# Design review: a minibinder for a Hyphomicrobiales PIN domain-containing protein

Target sequence: MVKVMFDTNVFSNLSKGEISPDQIPSDWEPVATHIQWDEIQQTKNVVIREKISSIFSEYLVEKIPTTTAVYGISKWGEAEWSGPSSAYNNLLQQLDAHRPHRNNPKDALIADTCLQRGIKLVTNDRALLKIAESNSIETTNLEAI

Starting binder sequence: NMSAEEADDAELRELYELYLQFRRRRAAAGANGGDEEEDEEEEMMFHFAYLIMEMARRRRRAQ

Predicted complex (target, then binder):
């Protein structure tokens, strides 16, 4: 079984019908941080939010803390501080240079967590793939499978 | 007493029905300038939930 973490934007390919869930390796176990959970909680329709939260809670294998705490993003009990992390700052700086209008701190936290915990990062974002790979994060391009 | 597979099937049906309701509301609101970015985020969340459920269902069927 392989623990995998999806970035927050990978699902645009699914909504366009470009990738079927059947293409996903059956030995992948999805894990998530509070970042993915927090995006679900931003859903304003209570019925939708509760249903999706129930599915996320029932079917995710593990909810893990991020390995760096960032002001305005991290929550008590949902992040660890492993000391100054040049990997997070380096990842963020590289992402900001390539994607200046994206929510890069969240993706940098996800990527840093994947690096520190040995989790595979799964995304279809070419900049994130290139930057994660250059930082020795195991990645898979969802479009290439 | 439902099996895990029957429970998963029921969950998927409920998600799909809720998704259809969402699409109807989105279509009706589009002429009135609804929040397009929020609607796109909600649509992505439906697809995320679907993927997670299908991965779990496949793991159970492979056992």

The site on this PIN domain-containing protein was largely hydrophobic, lined by Phe6, Phe11, Ile24, Pro30, Ile40, Ile48, Ile52, Ile55, Phe56 and Tyr59, with charged Glu39, Lys44, Lys51 and Glu58 nearby. The 63-residue binder laid its second helix along this surface, while its first helix met the target from Val47 to Tyr59. All structures and outcomes here came from prediction, and no binding was measured. Each candidate was made from, and compared with, the best design so far, called the template.

Candidate 1. Due to four changes, Glu11 to Met, Ala49 to Leu, Leu51 to Tyr and Met53 to Phe, the predicted interaction was severely undermined. No reliable pose emerged. Binder Glu11 had formed a salt bridge with target Lys51, and the other three had faced hydrophobic residues, including target Phe6, Ile52 and Ile55. Lost charge or crowding could have been responsible, but the changes were not separated.

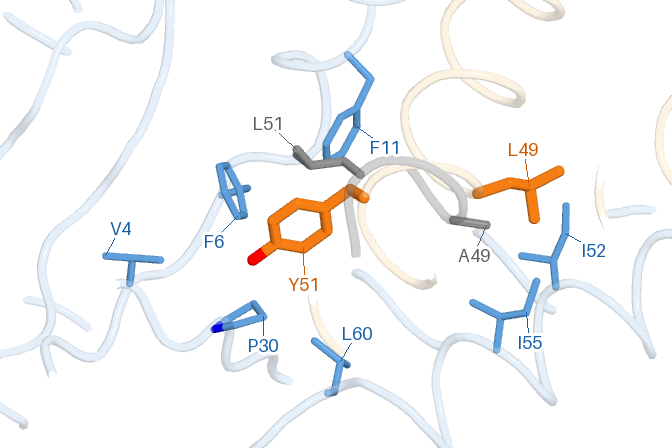
Leu51 to Tyr and Ala49 to Leu, overlaid on the template's pose near target Phe6, Phe11, Ile52 and Ile55, with old side chains gray, new ones orange and target residues blue. Here and below, any dashes link polar atoms that lie close in one sampled model; the text goes by what most predictions agree on, which may be fewer bonds.

Candidate 2. Glu11 to Ile rendered the binder far less potent in the prediction, with no dependable placement on the target. The glutamate had lain against target Tyr59 and paired with Lys51. That pairing apparently outweighed any repulsion from nearby target Glu58, consistent with the result for the methionine-bearing first candidate.

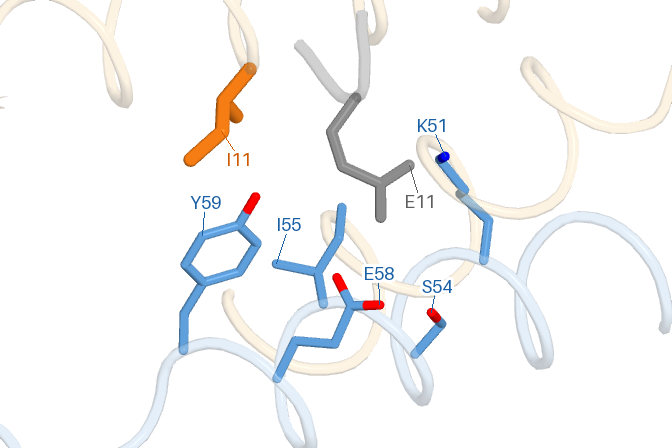
Glu11 to Ile, overlaid on the template's pose beside target Lys51, Glu58 and Tyr59.

Candidate 3. Modelling of Phe46 to Gly placed it far below the template, without a convincing complex. The ring had covered target Ile48 and Ile52. Glycine offered nothing to replace that packing and may also have loosened the second helix.

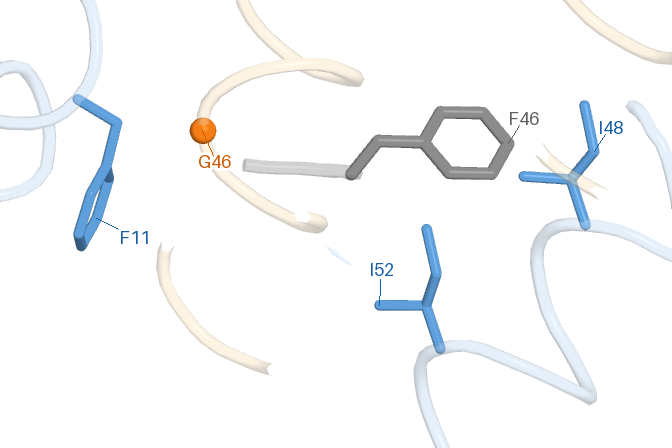
Phe46 to Gly, overlaid on the template's pose near target Ile48 and Ile52.

Candidate 4. Asp8 to Ser seemed highly unfavorable to predicted binding, and the pose became uncertain. The aspartate, in the first helix, had rested against target Tyr59 and hydrogen-bonded to it. Serine, shorter and uncharged, was probably a poor substitute in that bond.

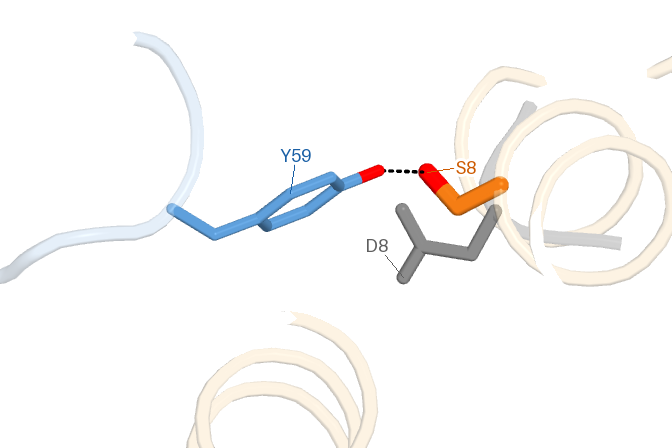
Asp8 to Ser beside target Tyr59.

Candidate 5. For Phe46 to Trp, the computed verdict was a greatly impaired binder with no trustworthy pose. The larger ring may not have fitted where phenylalanine met target Ile48 and Ile52. Together with the glycine result, this suggested a limited range of acceptable sizes.

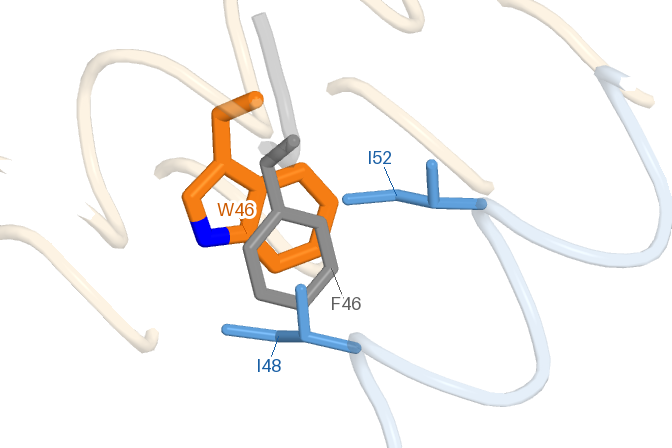
Phe46 to Trp beside target Ile48 and Ile52.

Candidate 6. If tested, Glu54 to Ser would be expected to come out about level with the template. Serine kept the contact with target Pro21, although binder Arg58 stopped packing against target Ile24. The charge at position 54 appeared dispensable, but the change was not adopted.

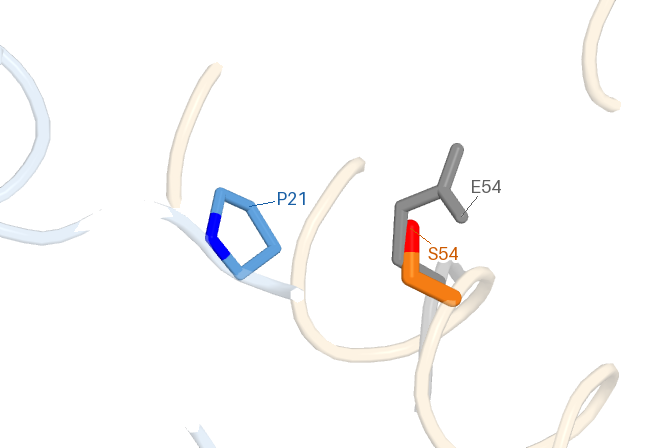
Glu54 to Ser beside target Pro21.

Candidate 7. Due to Phe48 to Tyr, the predicted interaction was reinforced, and this became the template. The ring, in the second helix, stayed against target Phe11 and Phe56 and exchanged Gln36 for Phe6, while binder Glu38 lost its salt bridge to target Lys44. A better fit among the target's aromatic rings was a plausible cause, as no hydrogen bond from the new hydroxyl to the target appeared.

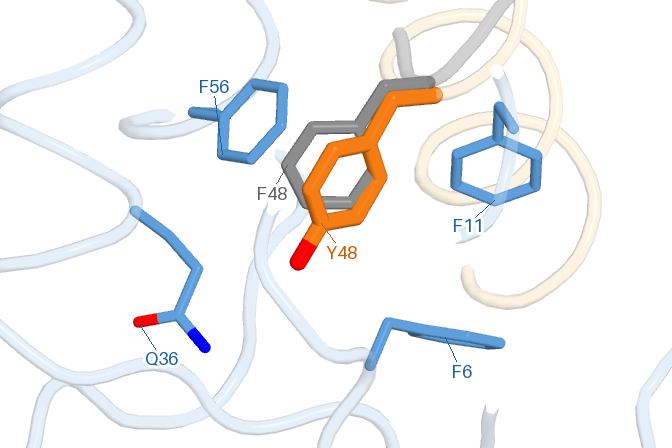
Phe48 to Tyr among target Phe6, Phe11, Gln36 and Phe56.

Candidate 8. Leu15 to Gln, Met44 to Asn, Tyr48 to Ser and Ala49 to Leu together made the binder much weaker in the model, leaving its position unresolved. Leu15 had touched target Ile55, Met44 the stretch around Phe11, Tyr48 the aromatic cluster, and Ala49 both Ile52 and Ile55. Making three of these polar probably removed too much packing, though no one change could be blamed.

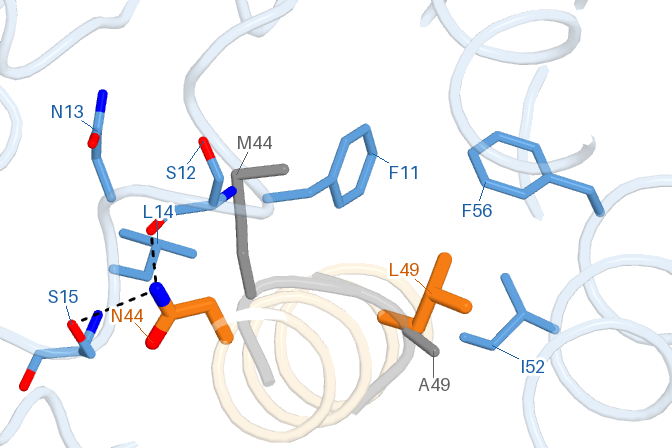
Met44 to Asn and Ala49 to Leu near target Phe11, Ser12, Ile52 and Phe56.

Candidate 9. The prediction for Leu15 to Pro put it well below the template and gave no reliable pose. Leucine had supplied a hydrophobic contact with target Ile55. Proline likely sacrificed this and, lacking a backbone amide hydrogen, disrupted the first helix.

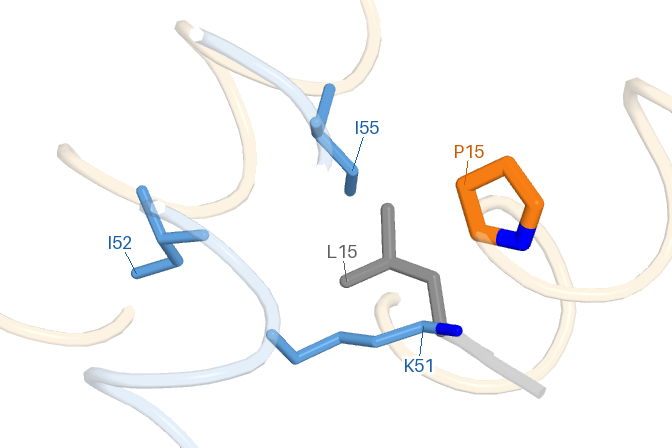
Leu15 to Pro near target Lys51, Ile52 and Ile55.

Candidate 10. His47 to Met appeared unfavorable to modelled binding. Methionine kept histidine's contact with target Phe11 and reached Leu14 and Ser15 as well. Binder Glu43 and Tyr48 picked up target Ser15 and Gln36 respectively, while binder Arg58 lost its packing on Ile24. These mostly added contacts did not explain the decline.

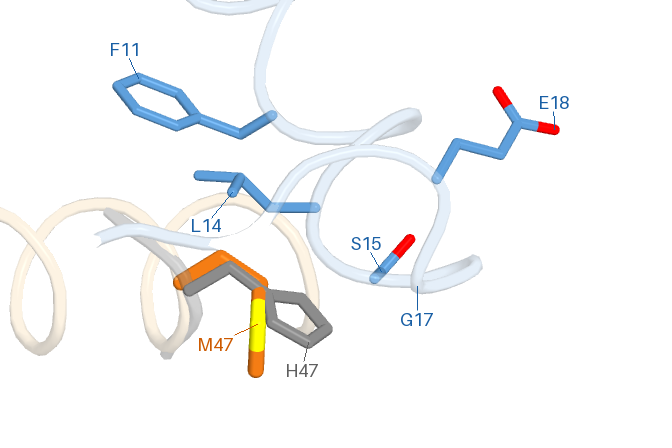
His47 to Met near target Phe11, Leu14 and Ser15.

Candidate 11. For Leu20 to Glu, Met44 to Arg, Met45 to Leu and Met53 to Ile, the predicted verdict was an improved binder, and all four were carried forward. Position 20 had no lasting target contact before or after. Arg44 kept only target Asn9 from methionine's broader patch, Leu45 added target Ile52 to Ile40, and Ile53 stayed on target Ile55 and Tyr59. Binder Glu38 and Arg59 gained hydrogen bonds to the target backbone at Lys44 and Trp28 respectively. Binder Arg58 gained packing on target Asp22 but lost a bond to Pro25, and Ala49 left target Ile52. Branched side chains may have suited this isoleucine-rich surface, but the credit belonged to the group.

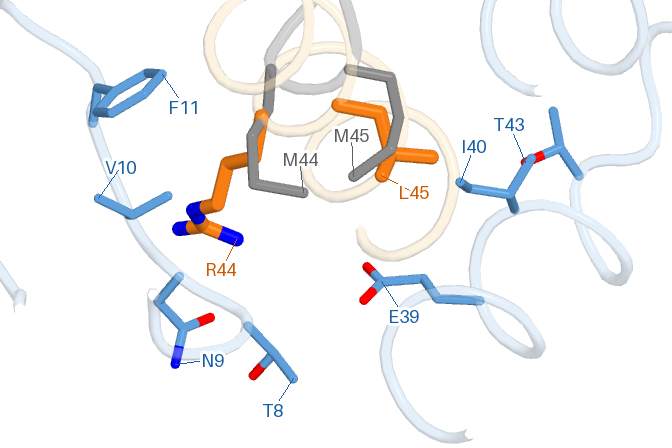
Met44 to Arg and Met45 to Leu near target Asn9, Phe11, Glu39 and Ile40.

Candidate 12. Glu40 to Asp would be expected to finish roughly even with the template, which was retained. Neither side chain held a persistent contact with the target, so shortening it while keeping the charge presumably mattered little.

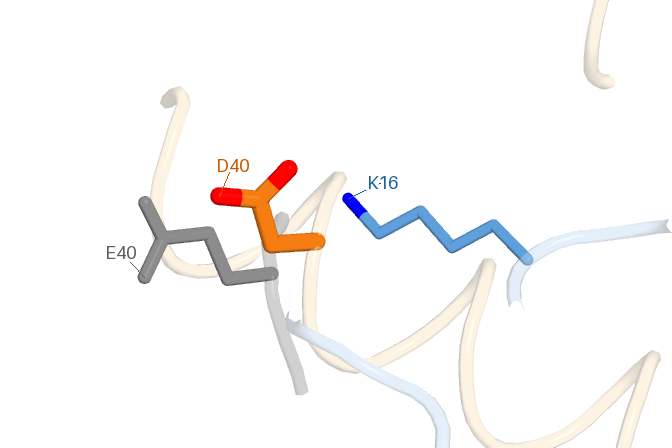
Glu40 to Asp, shown with target Lys16.

Candidate 13. With Tyr16 to Trp, Ala56 to Pro, Arg58 to His and Ala62 to Ile, the computed interaction was badly undermined and no credible pose remained. Tyr16 had made no stable target contact, and Ala62 had only grazed target Ser26. Ala56 had sat against target Tyr59, and Arg58 had bonded to the backbone of target Asp22 and Ile24. Proline within the second helix was a likely cause, but was not tried alone.

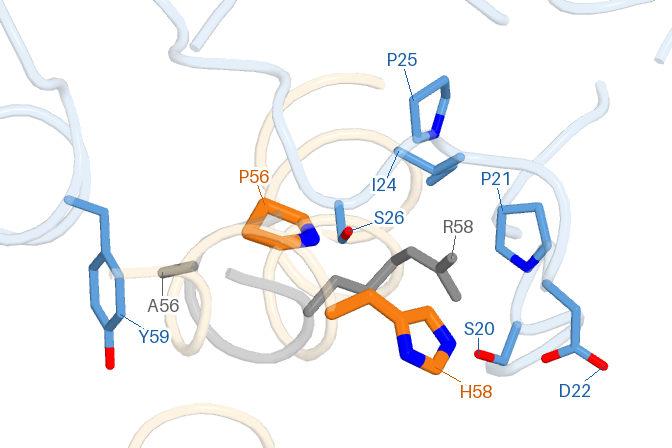
Arg58 to His and Ala56 to Pro, overlaid on the template's pose near target Asp22, Ile24, Ser26 and Tyr59.

Candidate 14. Glu14 to Gln, Phe22 to Met, Glu38 to Lys and Arg58 to Leu lowered the binder's predicted potency. At position 14, the salt bridge to target Lys51 gave way to a hydrogen bond and packing, while Met22 met target Ile48 more fully than phenylalanine had. Lys38 lost the backbone bond to target Lys44, Leu58 kept target Ile24 and Ser26 but no hydrogen bonds, and binder Glu42 left target Thr43. Removing two acids near target lysines may have been the cost, though this was not isolated.

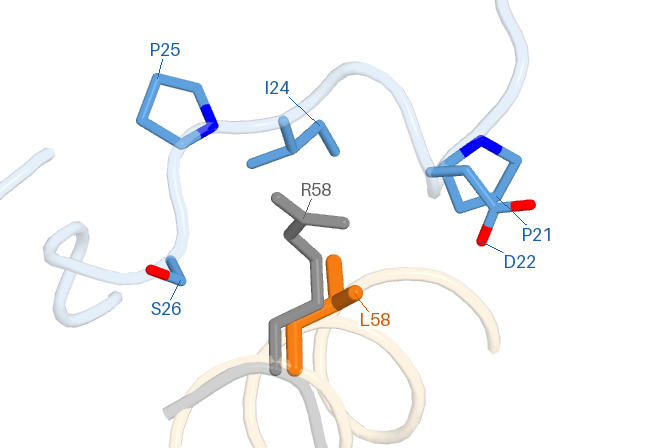
Arg58 to Leu near target Asp22, Ile24 and Ser26.

Candidate 15. Modelling placed Glu41 to Met about level with the template, and it was not kept. The change removed a like-charge pairing with target Glu39 and added packing against Glu39 and Thr43. Neither apparent advantage translated into a gain, for reasons the contacts did not reveal.

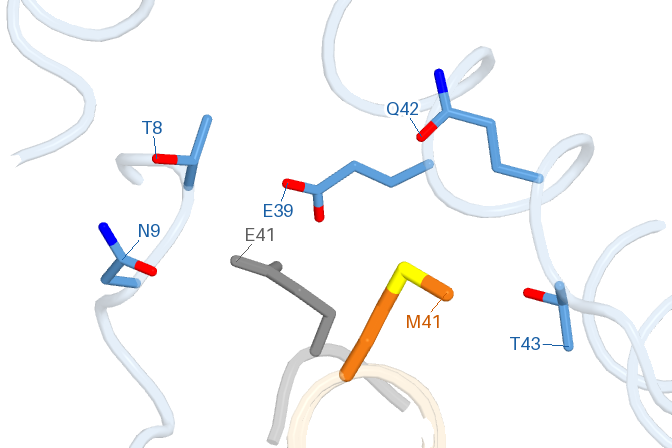
Glu41 to Met near target Glu39 and Thr43.

Candidate 16. Arg58 to Ala seemed favorable to predicted binding and was adopted. Arginine had bonded to the backbone of target Asp22 and Ile24 and packed against both and Ser26, whereas alanine touched only Ser26. The contacts alone did not account for the gain. Alanine may have steadied the helix or spared the cost of ordering a long side chain. The histidine and leucine versions had carried other changes, so they could not settle this.

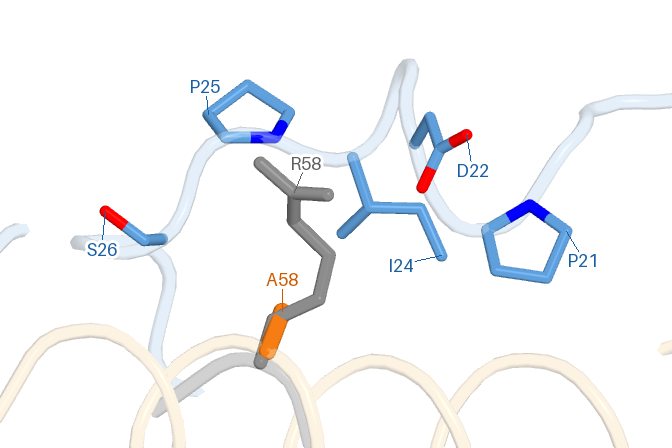
Arg58 to Ala near target Asp22, Ile24 and Ser26.

Candidate 16 was the best overall, with a confidently modelled interface and predicted binding far better than at the start. It carried Leu20 to Glu, Met44 to Arg, Met45 to Leu, Phe48 to Tyr, Met53 to Ile and Arg58 to Ala.

Final binder sequence: NMSAEEADDAELRELYELYEQFRRRRAAAGANGGDEEEDEEEERLFHYAYLIIEMARARRRAQ

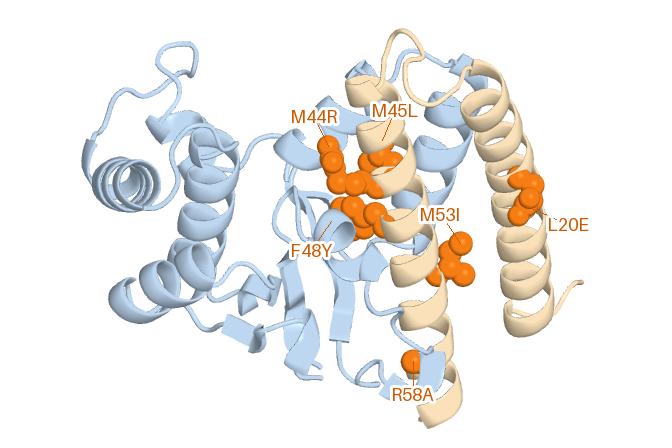
The final complex, with the target pale blue, the binder pale orange and side chains that differ from the start shown as orange spheres.

For this target, the predictions favored a second helix with a closely fitted hydrophobic face: Tyr48 against target Phe6 and Phe56, Phe46 against target Ile48, and aliphatic Leu45 and Ile53 along the target's isoleucines. Binder Leu51, Ile52 and Met55 completed that face, though none was varied alone. On the first helix, they favored acidic Asp8 by target Tyr59, acidic Glu11 and possibly Glu14 by target Lys51, and Leu15 against target Ile55. Histidine was preferred to methionine at binder position 47, and alanine to arginine at 58, while 40, 41 and 54 tolerated the substitutions tried. The predictions argued against helix-breaking residues, a much larger or smaller side chain at 46, removal of the acids at 8 and 11, and the assumption that more contacts would mean tighter binding.